Nanobody design against a WH1 domain-containing protein from Agaricineae

The target is a WH1 domain-containing protein from Agaricineae, possibly a single domain of it: MPSTSTLSDDEKAKIKSAIPTPKNKVHFGALARIYYAYPQPTKWSYAGLQGALVFSQSNQDNSFHFQMVDLDGTRGVIWDHELYEGLEFNQDRAFFLSFAGDACMIGFVFADESEAKTFFKKVKAKRNNKGSKPKSEKKKVSKGGIDKSMISAPKAGVLIRHGQHF

The starting binder is a nanobody, numbered sequentially rather than by an antibody scheme: QVQLVESGGGLVQAGGSLRLSCAASGSTENIGSMGWYRQAPGKQREVVATSLFGGRTDYADSVKGRFTISRDNDKNTVDLQMNNLKPEDTADYYCRAEELSPGEEPYEYWGQGTQVTVSS

Predicted starting complex, target first:
């Protein structure tokens, strides 16, 4: 199991319950808050979502997901965003990571900088060619078919309709 | 801008209890951690207890089992329940908050402190 040093054993159990094996593989999880650059694309607004932010993979179709698991109660996954091919994941600050979501930029504020760094590395390793053997001579080749359509309606998480924005 | 106001300090006999409270006001939505520090005369300021926005707490070894930190995100308060107080707990107690705003460097805020005196 990946290290989640800011999470208790009880909190790790909530992740395992909400994102169970063998249907899913959890690559890393850490305490975070979600921000949107919305409605103004130049200003970050707290989405009102905090909990265990998980980088996971579905074993049914190999899709990657950012999922937030509720730690205050037992609501399970309260926010979900699928990673699209070509997603550019940025580390804007030691504690802050961002990417373009469906309708706006999405940001993650981590409680622990070392976990933000680990989360970033795990995502880059699984999404970029880092550690891939076949890419050694082709690092300069851009991927054709990368989806650059980054602005769409913000994806409502599974539970955002509980009075959250969007 | 965050302001921190402590309350609850005072004089107490050894073995007694006190509850410190710290209320945060202003733009508090980006506060990540809150906690209590203390400084006895002639000594360095030291951490007593901290609480992260996800509920994780950490305690100095000298207070484990006697002190309990609790945080109320709706009221933007962090409290320190101090039980079985000892004369060596005598110090100025300070509230601290760390702000983690996207796109900016972390920033910390301190209260003015509240005095706790434990008589033997």
């Amino acid at each position: 199991m990946p290290s989640t040093s800011t999470l208790s054993d009880d909190e790790k159990a909530k992740i395992k319950s909400a994102i169970p094996t063998p249907k899913n593989k959890v690559h890393f999880g850490a305490l975070a808050r979600i921000y949107y650059a919305y409605p103004q694309p130049t200003k970050w607004s707290y989405a009102g979502l905090q909990g265990a932010l998980v980088f996971s993979q579905s074993n049914q179709d190999n899709s990657f997901h950012f999922q937030m698991v509720d730690l205050d109660g037992t609501r399970g996954v309260i926010w979900d965003h699928e990673l699209y091919e070509g997603l550019e994941f940025n580390q804007d600050r030691a504690f802050f990571l961002s990417f373009a979501g469906d309708a706006c930029m999405i940001g993650f504020v981590f409680a622990d900088e070392s976990e933000a760094k680990t989360f970033f590395k795990k995502v880059k390793a699984k999404r970029n060619n880092k550690g891939s053997k076949p890419k050694s001579e082709k690092k300069k080749v851009s991927k054709g078919g990368i989806d650059k359509s980054m602005i769409s309606a913000p994806k409502a998480g599974v539970l955002i309709r509980h009075g959250q924005h969007f | 801008q965050v302001q921190l106001v402590e309350s609850g300090g005072g004089l107490v006999q050894a073995g007694g209890s006190l509850r410190l409270s710290c209320a945060a006001s202003g733009s508090t939505e980006n506060i990540g951690s809150m906690g209590w520090y203390r400084q006895a005369p002639g000594k360095q300021r030291e951490v007593v207890a901290t609480s992260l926005f996800g509920g994780r707490t950490d305690y100095a070894d000298s207070v484990k089992g006697r002190f309990t930190i609790s945080r109320d995100n709706d009221k933007n308060t962090v409290d320190l329940q101090m039980n079985n107080l000892k004369p060596e707990d005598t110090a100025d107690y300070y509230c601290r908050a760390e702000e983690l705003s996207p796109g900016e460097e972390p920033y910390e805020y301190w209260g003015q402190g509240t005095q706790v005196t434990v008589s033997s």

All structures and outcomes here are computed predictions, not measurements.

Trial 1 makes the replacements F53L, G54S and G103S. In CDR2, F53 rests against target L31, A32, R33, Q50 and A111, while G54 grazes target E11 and L31. In CDR3, the backbone of G103 hydrogen-bonds to target R93. This variant is predicted to bind far less tightly than the starting design, which is kept. It has no reliable placement on the target, so its contacts cannot be read. Losing an aromatic ring or two flexible glycines could each matter, and this trial cannot separate them.

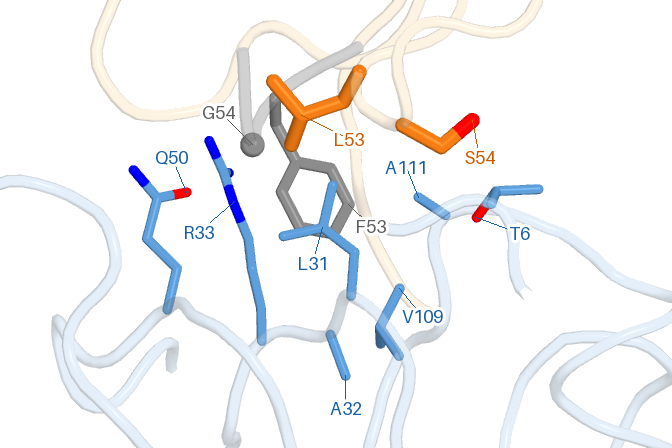
F53L and G54S near target L31, A32, R33, Q50 and A111, with old side chains in gray, new ones in orange and target residues in blue. Each close-up shows one of several predicted models, with close polar atoms joined by dashes; only those that persist from model to model count as bonds in the text.

Trial 2 makes the CDR3 replacement E104R, where the glutamate only brushes target R93 and F95. The binder's predicted hold on the target is stronger, and the variant becomes the best design so far. R104 touches the same residues just as lightly. The contacts do not explain the gain, and charge alone would argue against an arginine near target R93.

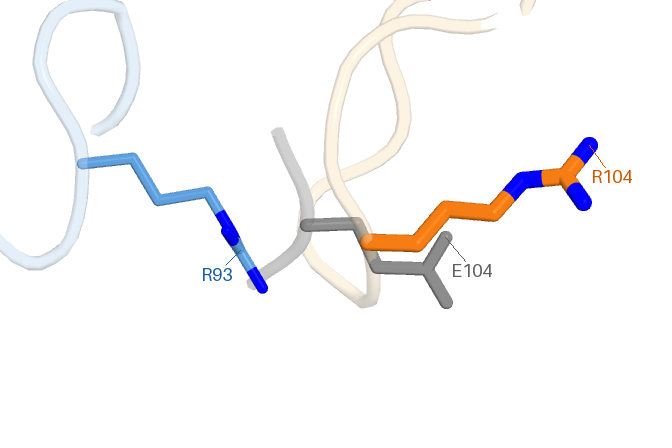
E104R beside target R93.

Trial 3 combines L100Y, S101G and G103Y in CDR3. L100 lies against target F95 and V109, S101 is at the fringe of target R93 and F95, and G103 now only grazes target R93. The predicted consequence for complex formation is a loss, and none is kept. Y103 leans on target W44 and hydrogen-bonds to its backbone, while its own backbone bonds to target R93. G101 makes only faint contact, and Y100 meets target A111 instead of F95 and V109. Giving up the leucine's hydrophobic contacts may cost more than Y103 adds.

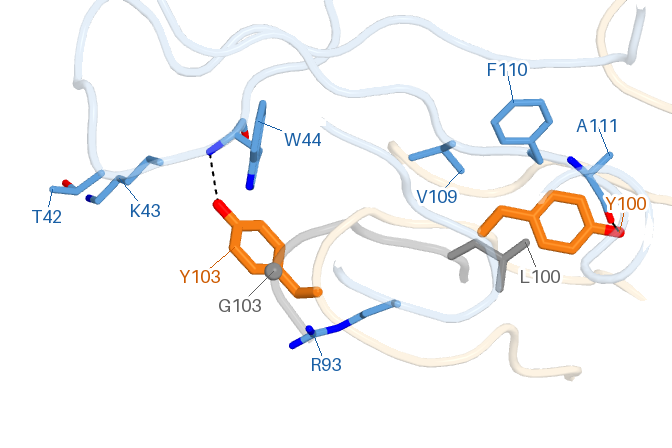
L100Y and G103Y among target W44, R93, V109 and A111.

Trial 4 tests F53Y, adding a hydroxyl to the ring that sits on target L31, A32, R33, Q50 and A111. Predicted binding is far weaker than that of the best design so far, and F53 stays. The model cannot place this variant with confidence. One plausible reason is that the hydroxyl points into a snug, largely nonpolar site and finds no hydrogen-bond partner.

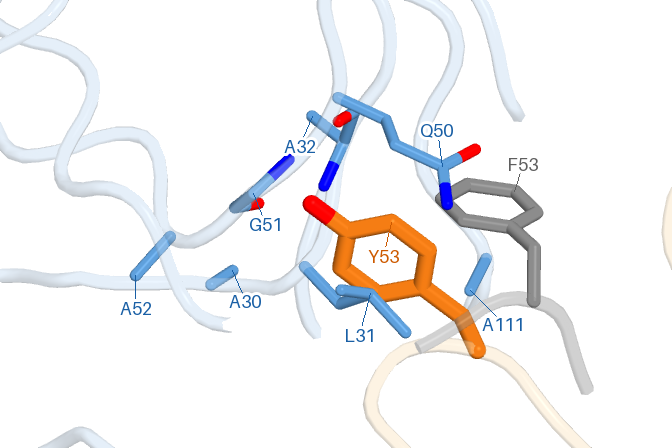
F53Y, laid onto the earlier design's pose, near target L31, A32, Q50 and A111.

Trial 5 makes G103D, at the CDR3 glycine that grazes target R93. Compared with the best design so far, it produces far tighter predicted binding and is carried forward. The backbone of D103 hydrogen-bonds to target R93. In CDR2, L52 gains contact with target T6, and R56 hydrogen-bonds to the backbone of target S5. Aspartate may steady the loop and suit the positive charge of target R93, although no salt bridge appears.

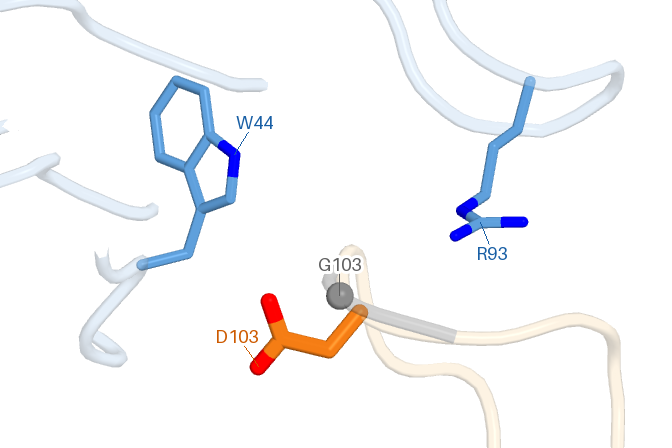
G103D with target W44 and R93.

Trial 6 makes G32E in CDR1, where the glycine lies just within reach of target R33. The variant is expected to bind far less tightly and is set aside. E32 rests against target A111 and forms no salt bridge with target R33. A carboxylate beside a nonpolar residue probably sheds water without compensation, and the position may have little room for a side chain.

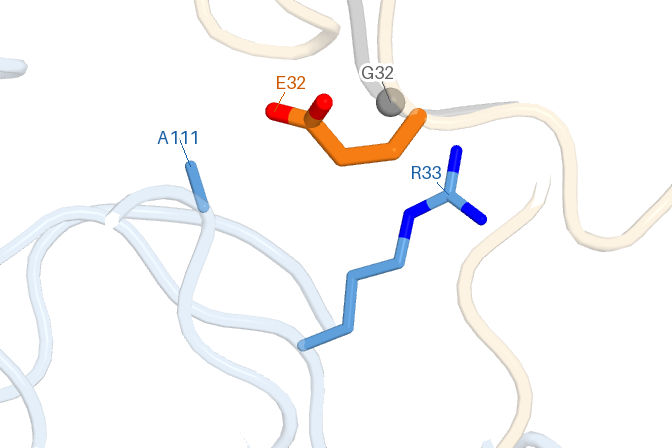
G32E with target R33 and A111.

Trial 7 combines G32E with G54F and S101A. The old residues all make slight contact: G32 with target R33, G54 with target E11 and L31, and S101 with target R93 and F95. The modelled hold on the target is far weaker, and nothing is kept. No dependable binding arrangement emerges. G32E is damaging enough alone to account for this, so little can be concluded about the other two replacements.

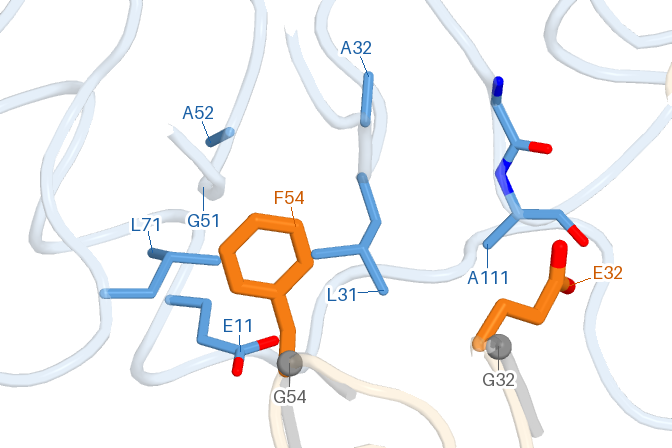
G54F and G32E, laid onto the earlier design's pose, near target E11, L31, L71 and A111.

Trial 8 tests F53L alone, at the CDR2 ring that covers target L31, A32, R33, Q50 and A111. The predicted result is a large loss in complex formation, so F53 remains. Again the binder's position is uncertain. Leucine is hydrophobic but smaller and branched, which suggests that this site needs a broad, flat face. This replacement could also be enough to explain trial 1.

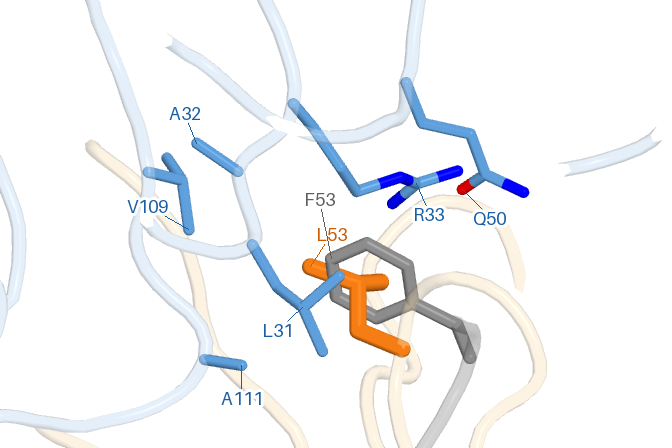
F53L with target L31, A32, R33, Q50, V109 and A111.

Trial 9 changes CDR2 with L52N, F53W and G55I. L52 touches target T6 and L31, F53 occupies its site around target A32, and G55 just reaches target E11. Predicted binding is stronger than that of the best design so far, and all three are carried forward. W53 keeps target L31, A32, R33 and A111, and trades Q50 for V109. I55 settles against target L31, Q50 and L71, and N52 against target A111.

Nearby, R56 gives up its bond to target S5 but gains contact with target L31 and a salt bridge to target E115. D103 bonds to the backbone of target W44. I31 loses its backbone bond to target R33, while framework R71 is no longer close to that like charge. Fuller coverage of the hydrophobic surface around target L31 is a likely reason for the gain, but no single replacement can take the credit.

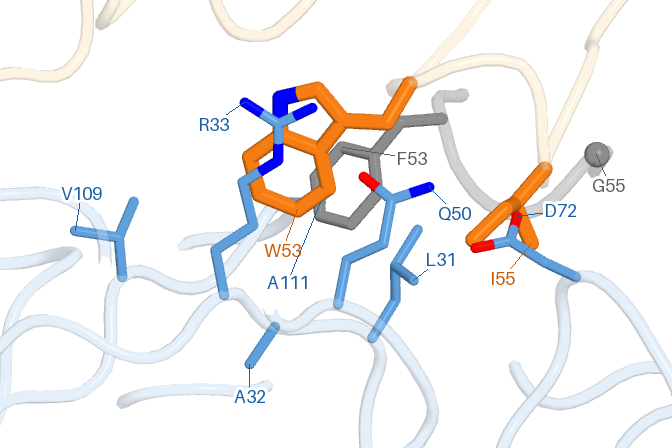
F53W and G55I among target L31, A32, R33, Q50, V109 and A111.

Trial 10 combines L100Y, P102W and P106I in CDR3. L100 contacts target F95 and V109, and P106 contacts target F95. P102 nestles among target Y35, W44, F96 and V109, with its backbone bonded to target R93. Together the replacements produce far looser predicted binding and are dropped. The prediction offers no trustworthy complex. Removing both prolines may relax the loop's shape, and the larger rings may not fit where compact residues sat.

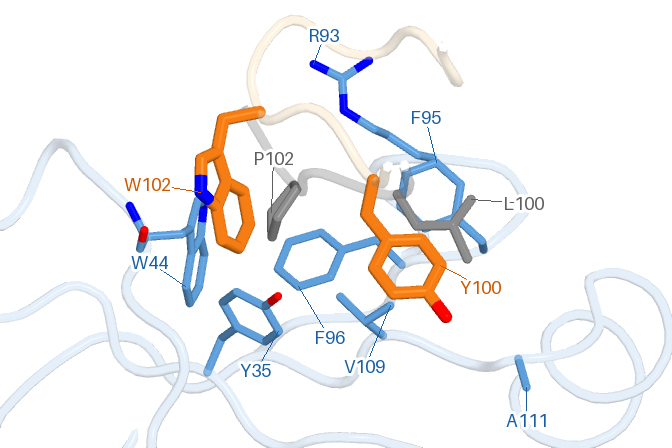
P102W and L100Y, laid onto the earlier design's pose, near target Y35, W44, F95, F96 and V109.

Trial 11 makes N30S, R56S and D103S. In CDR1, N30 hydrogen-bonds to target Y35. R56 forms salt bridges with target E11 and E115 and lies along target L31, while D103 touches and bonds to target W44 and has a backbone bond to target R93. The variant is predicted to bind far less tightly and is not kept. It cannot be positioned reliably. Serine has neither the reach nor the charge to maintain the salt bridges, and the useful aspartate is gone too, so the loss may have several causes.

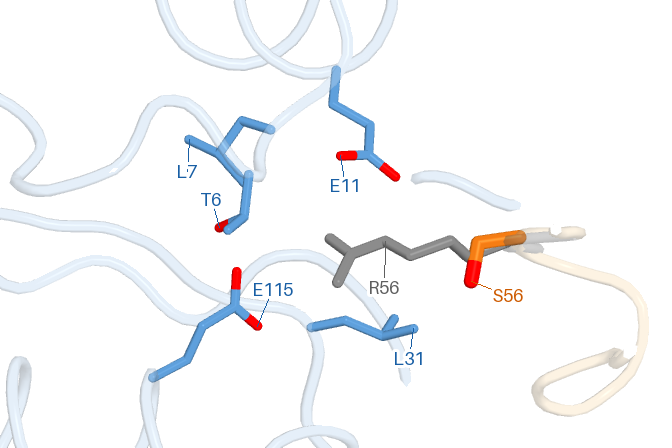
R56S, laid onto the earlier design's pose, near target E11, L31 and E115.

Trial 12 makes L100S, at the CDR3 leucine spanning target F95 and V109. The binder's computed hold is far weaker, and L100 stays. S100 still touches target F95 but no longer reaches V109. W53 picks up target F110, and N52 loses target A111. A short polar side chain probably leaves this hydrophobic patch poorly covered.

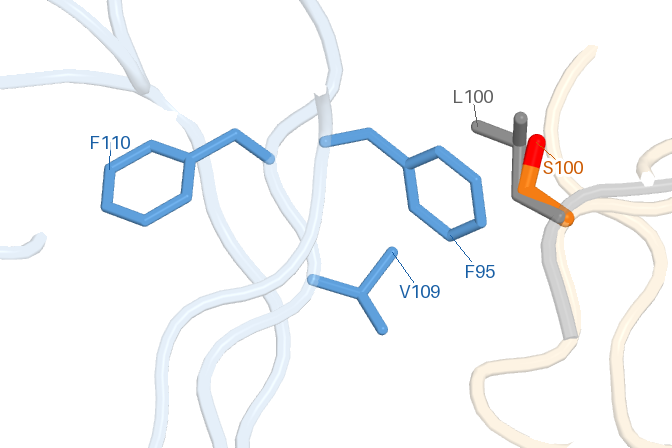
L100S with target F95, V109 and F110.

Trial 13 combines N30Y, S101D and E105D. N30 hydrogen-bonds to target Y35, S101 brushes target R93 and F95, and E105 in CDR3 forms a salt bridge with target R93. The predicted consequence is a gain in complex formation, and this variant becomes the best design so far. Y30 lies against target Y35 and W44 and hydrogen-bonds to the backbone of W44. D105 keeps the salt bridge, and D101 only skims target F95.

Neighboring E29 gains a backbone bond to target Y35 and a salt bridge to target K43. In exchange, P102 loses target Y35 and V109, and D103 loses its bond to target W44. The contacts point to tyrosine, whose ring and hydroxyl both suit this aromatic patch, but its effect is not isolated.

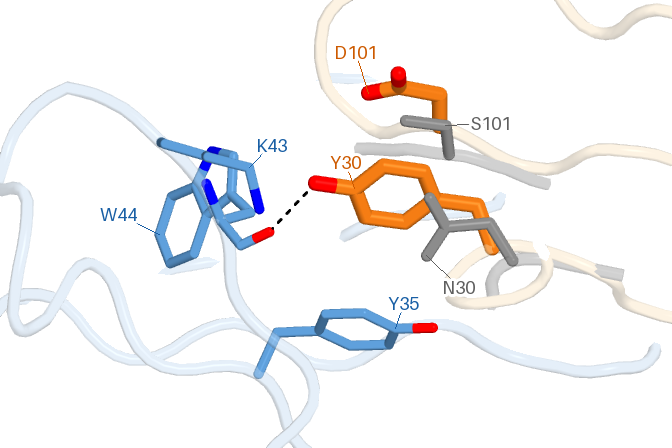
N30Y and S101D with target Y35, K43 and W44.

Trial 14 makes Y30W, L100M and D105R. Y30 engages target Y35 and W44, L100 covers target F95 and V109, and D105 pairs with target R93. Predicted binding is weaker than that of the best design so far, which stands. W30 keeps the aromatic contacts and adds target V109, but lacks the hydrogen bond to target W44. M100 keeps the leucine's partners, whereas R105 makes only glancing contact with target R93. Also lost are the E29 salt bridge to target K43, the D103 bond to target R93 and the P106 contact with target F95. The charge reversal and missing polar bonds are plausible causes.

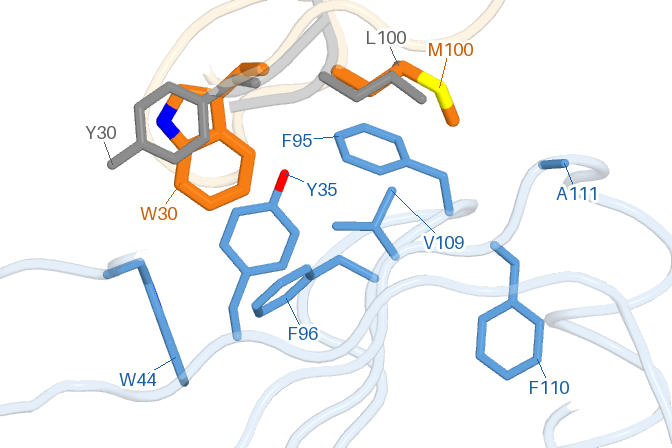
Y30W and L100M among target Y35, W44, F95 and V109.

Trial 15 combines E29Q, I55W and L100Y. E29 has a salt bridge to target K43 and hydrogen bonds to target Y35 and Y46. I55 sits on target L31, Q50 and L71, and L100 on target F95 and V109. The replacements produce far looser predicted binding, and none is kept. Q29 loses the glutamate's bonds and only grazes target R33, while Y100 loses target V109. W55 adds target G51 and a hydrogen bond to target D72. N52, W53 and R56 find new contacts too, but W53 loses target L31 and Q50, and R56 loses target E115. The bulkier residue may displace CDR2 just as CDR1 loses an anchor.

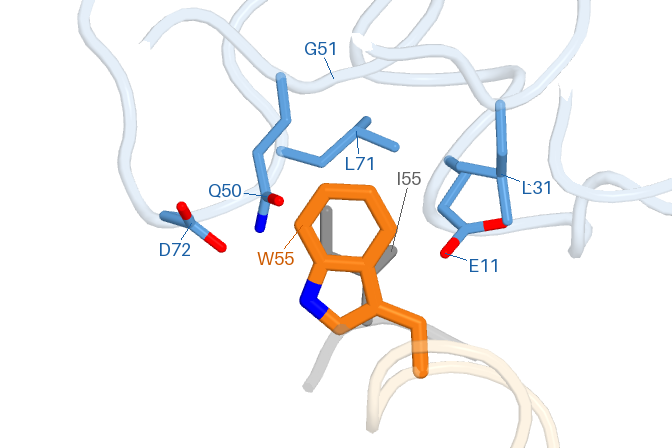
I55W among target L31, Q50, G51, L71 and D72.

Trial 16 makes D105E, lengthening the acid that pairs with target R93. The variant is predicted to bind about as tightly as the best design so far, so D105 is retained. E105 forms the same salt bridge. Charge appears to matter more than length here, which also suggests that E105D contributed little in trial 13.

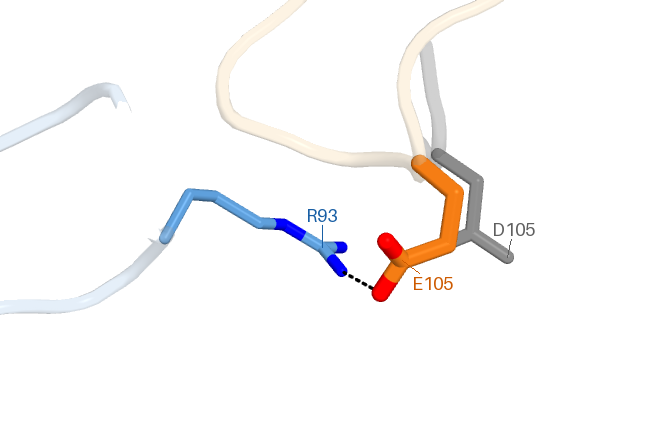
D105E beside target R93.

Trial 17 combines E29Q, W53Q and I55R. E29 bonds to target Y35, K43 and Y46. W53 covers target L31, A32, R33, V109 and A111, with a backbone bond to target Q50, and I55 touches target L31, Q50 and L71. The predicted hold on the target is far weaker, and the variant is dropped. Q29 merely brushes target R33 and Y46, and Q53 keeps only target R33 and A111. R55 retains target L31 and L71 and forms salt bridges with target E11 and D72. CDR3 shifts toward target Y35, K43 and W44, while D103 loses its bond to target R93. The new salt bridges apparently cannot offset losing the large ring and the CDR1 bonds.

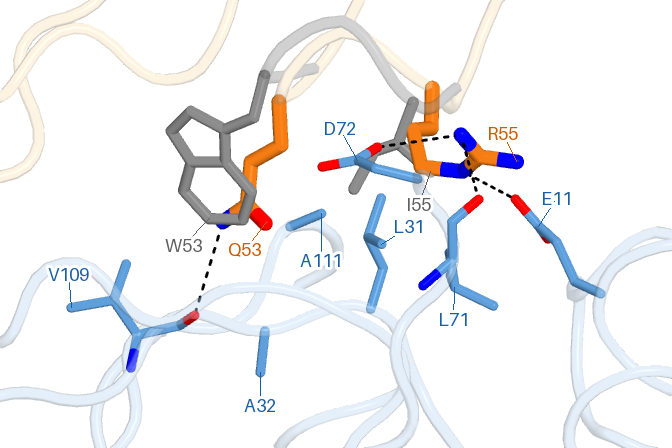
W53Q and I55R among target E11, L31, A32, L71, D72 and A111.

The best design overall comes from trial 13 and carries N30Y, L52N, F53W, G55I, S101D, G103D, E104R and E105D. It has a confidently modelled interface and is predicted to bind far more tightly than the starting design.

Its sequence is: QVQLVESGGGLVQAGGSLRLSCAASGSTEYIGSMGWYRQAPGKQREVVATSNWGIRTDYADSVKGRFTISRDNDKNTVDLQMNNLKPEDTADYYCRAEELDPDRDPYEYWGQGTQVTVSS

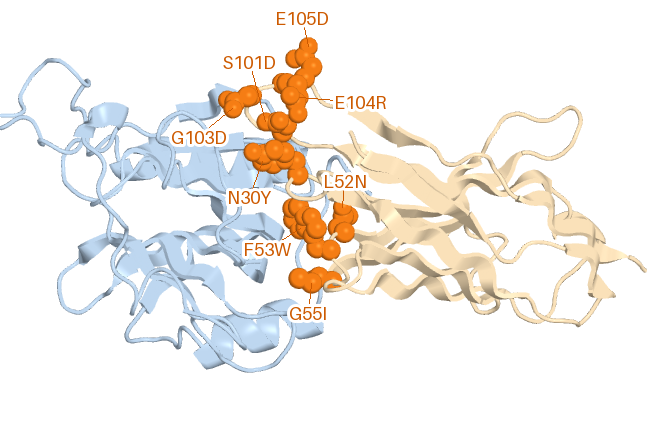
The final complex, with the target in pale blue, the binder in pale orange and side chains that differ from the start as orange spheres.

In CDR2, the predictions favor a broad aromatic ring without a hydroxyl at position 53, over target L31, A32, R33 and A111. Phenylalanine serves, as does tryptophan in combination with N52 and I55, whereas leucine and tyrosine each fare badly. The preferred arrangement also has a medium-sized hydrophobic residue at 55 against target L31 and L71, and arginine at 56 reaching target E115. In CDR1, it has glutamate at 29 for target K43 and tyrosine at 30 for target Y35 and W44, though the evidence for positions 29, 30, 55 and 56 comes from combined replacements.

In CDR3, the predictions favor leucine at 100 across target F95 and V109, with the prolines at 102 and 106 left against the target's aromatic residues. Around target R93 they favor aspartate at 103, which gives the largest predicted gain, and either acid at 105. Arginine at 104 helps for unclear reasons, although its backbone bonds to target R93 in the final model. They disfavor glutamate at 32 and serine at 100, and every combination with tyrosine at 100, glutamine at 29 or arginine at 105 does worse. New contacts at one position are not enough when established ones are lost elsewhere.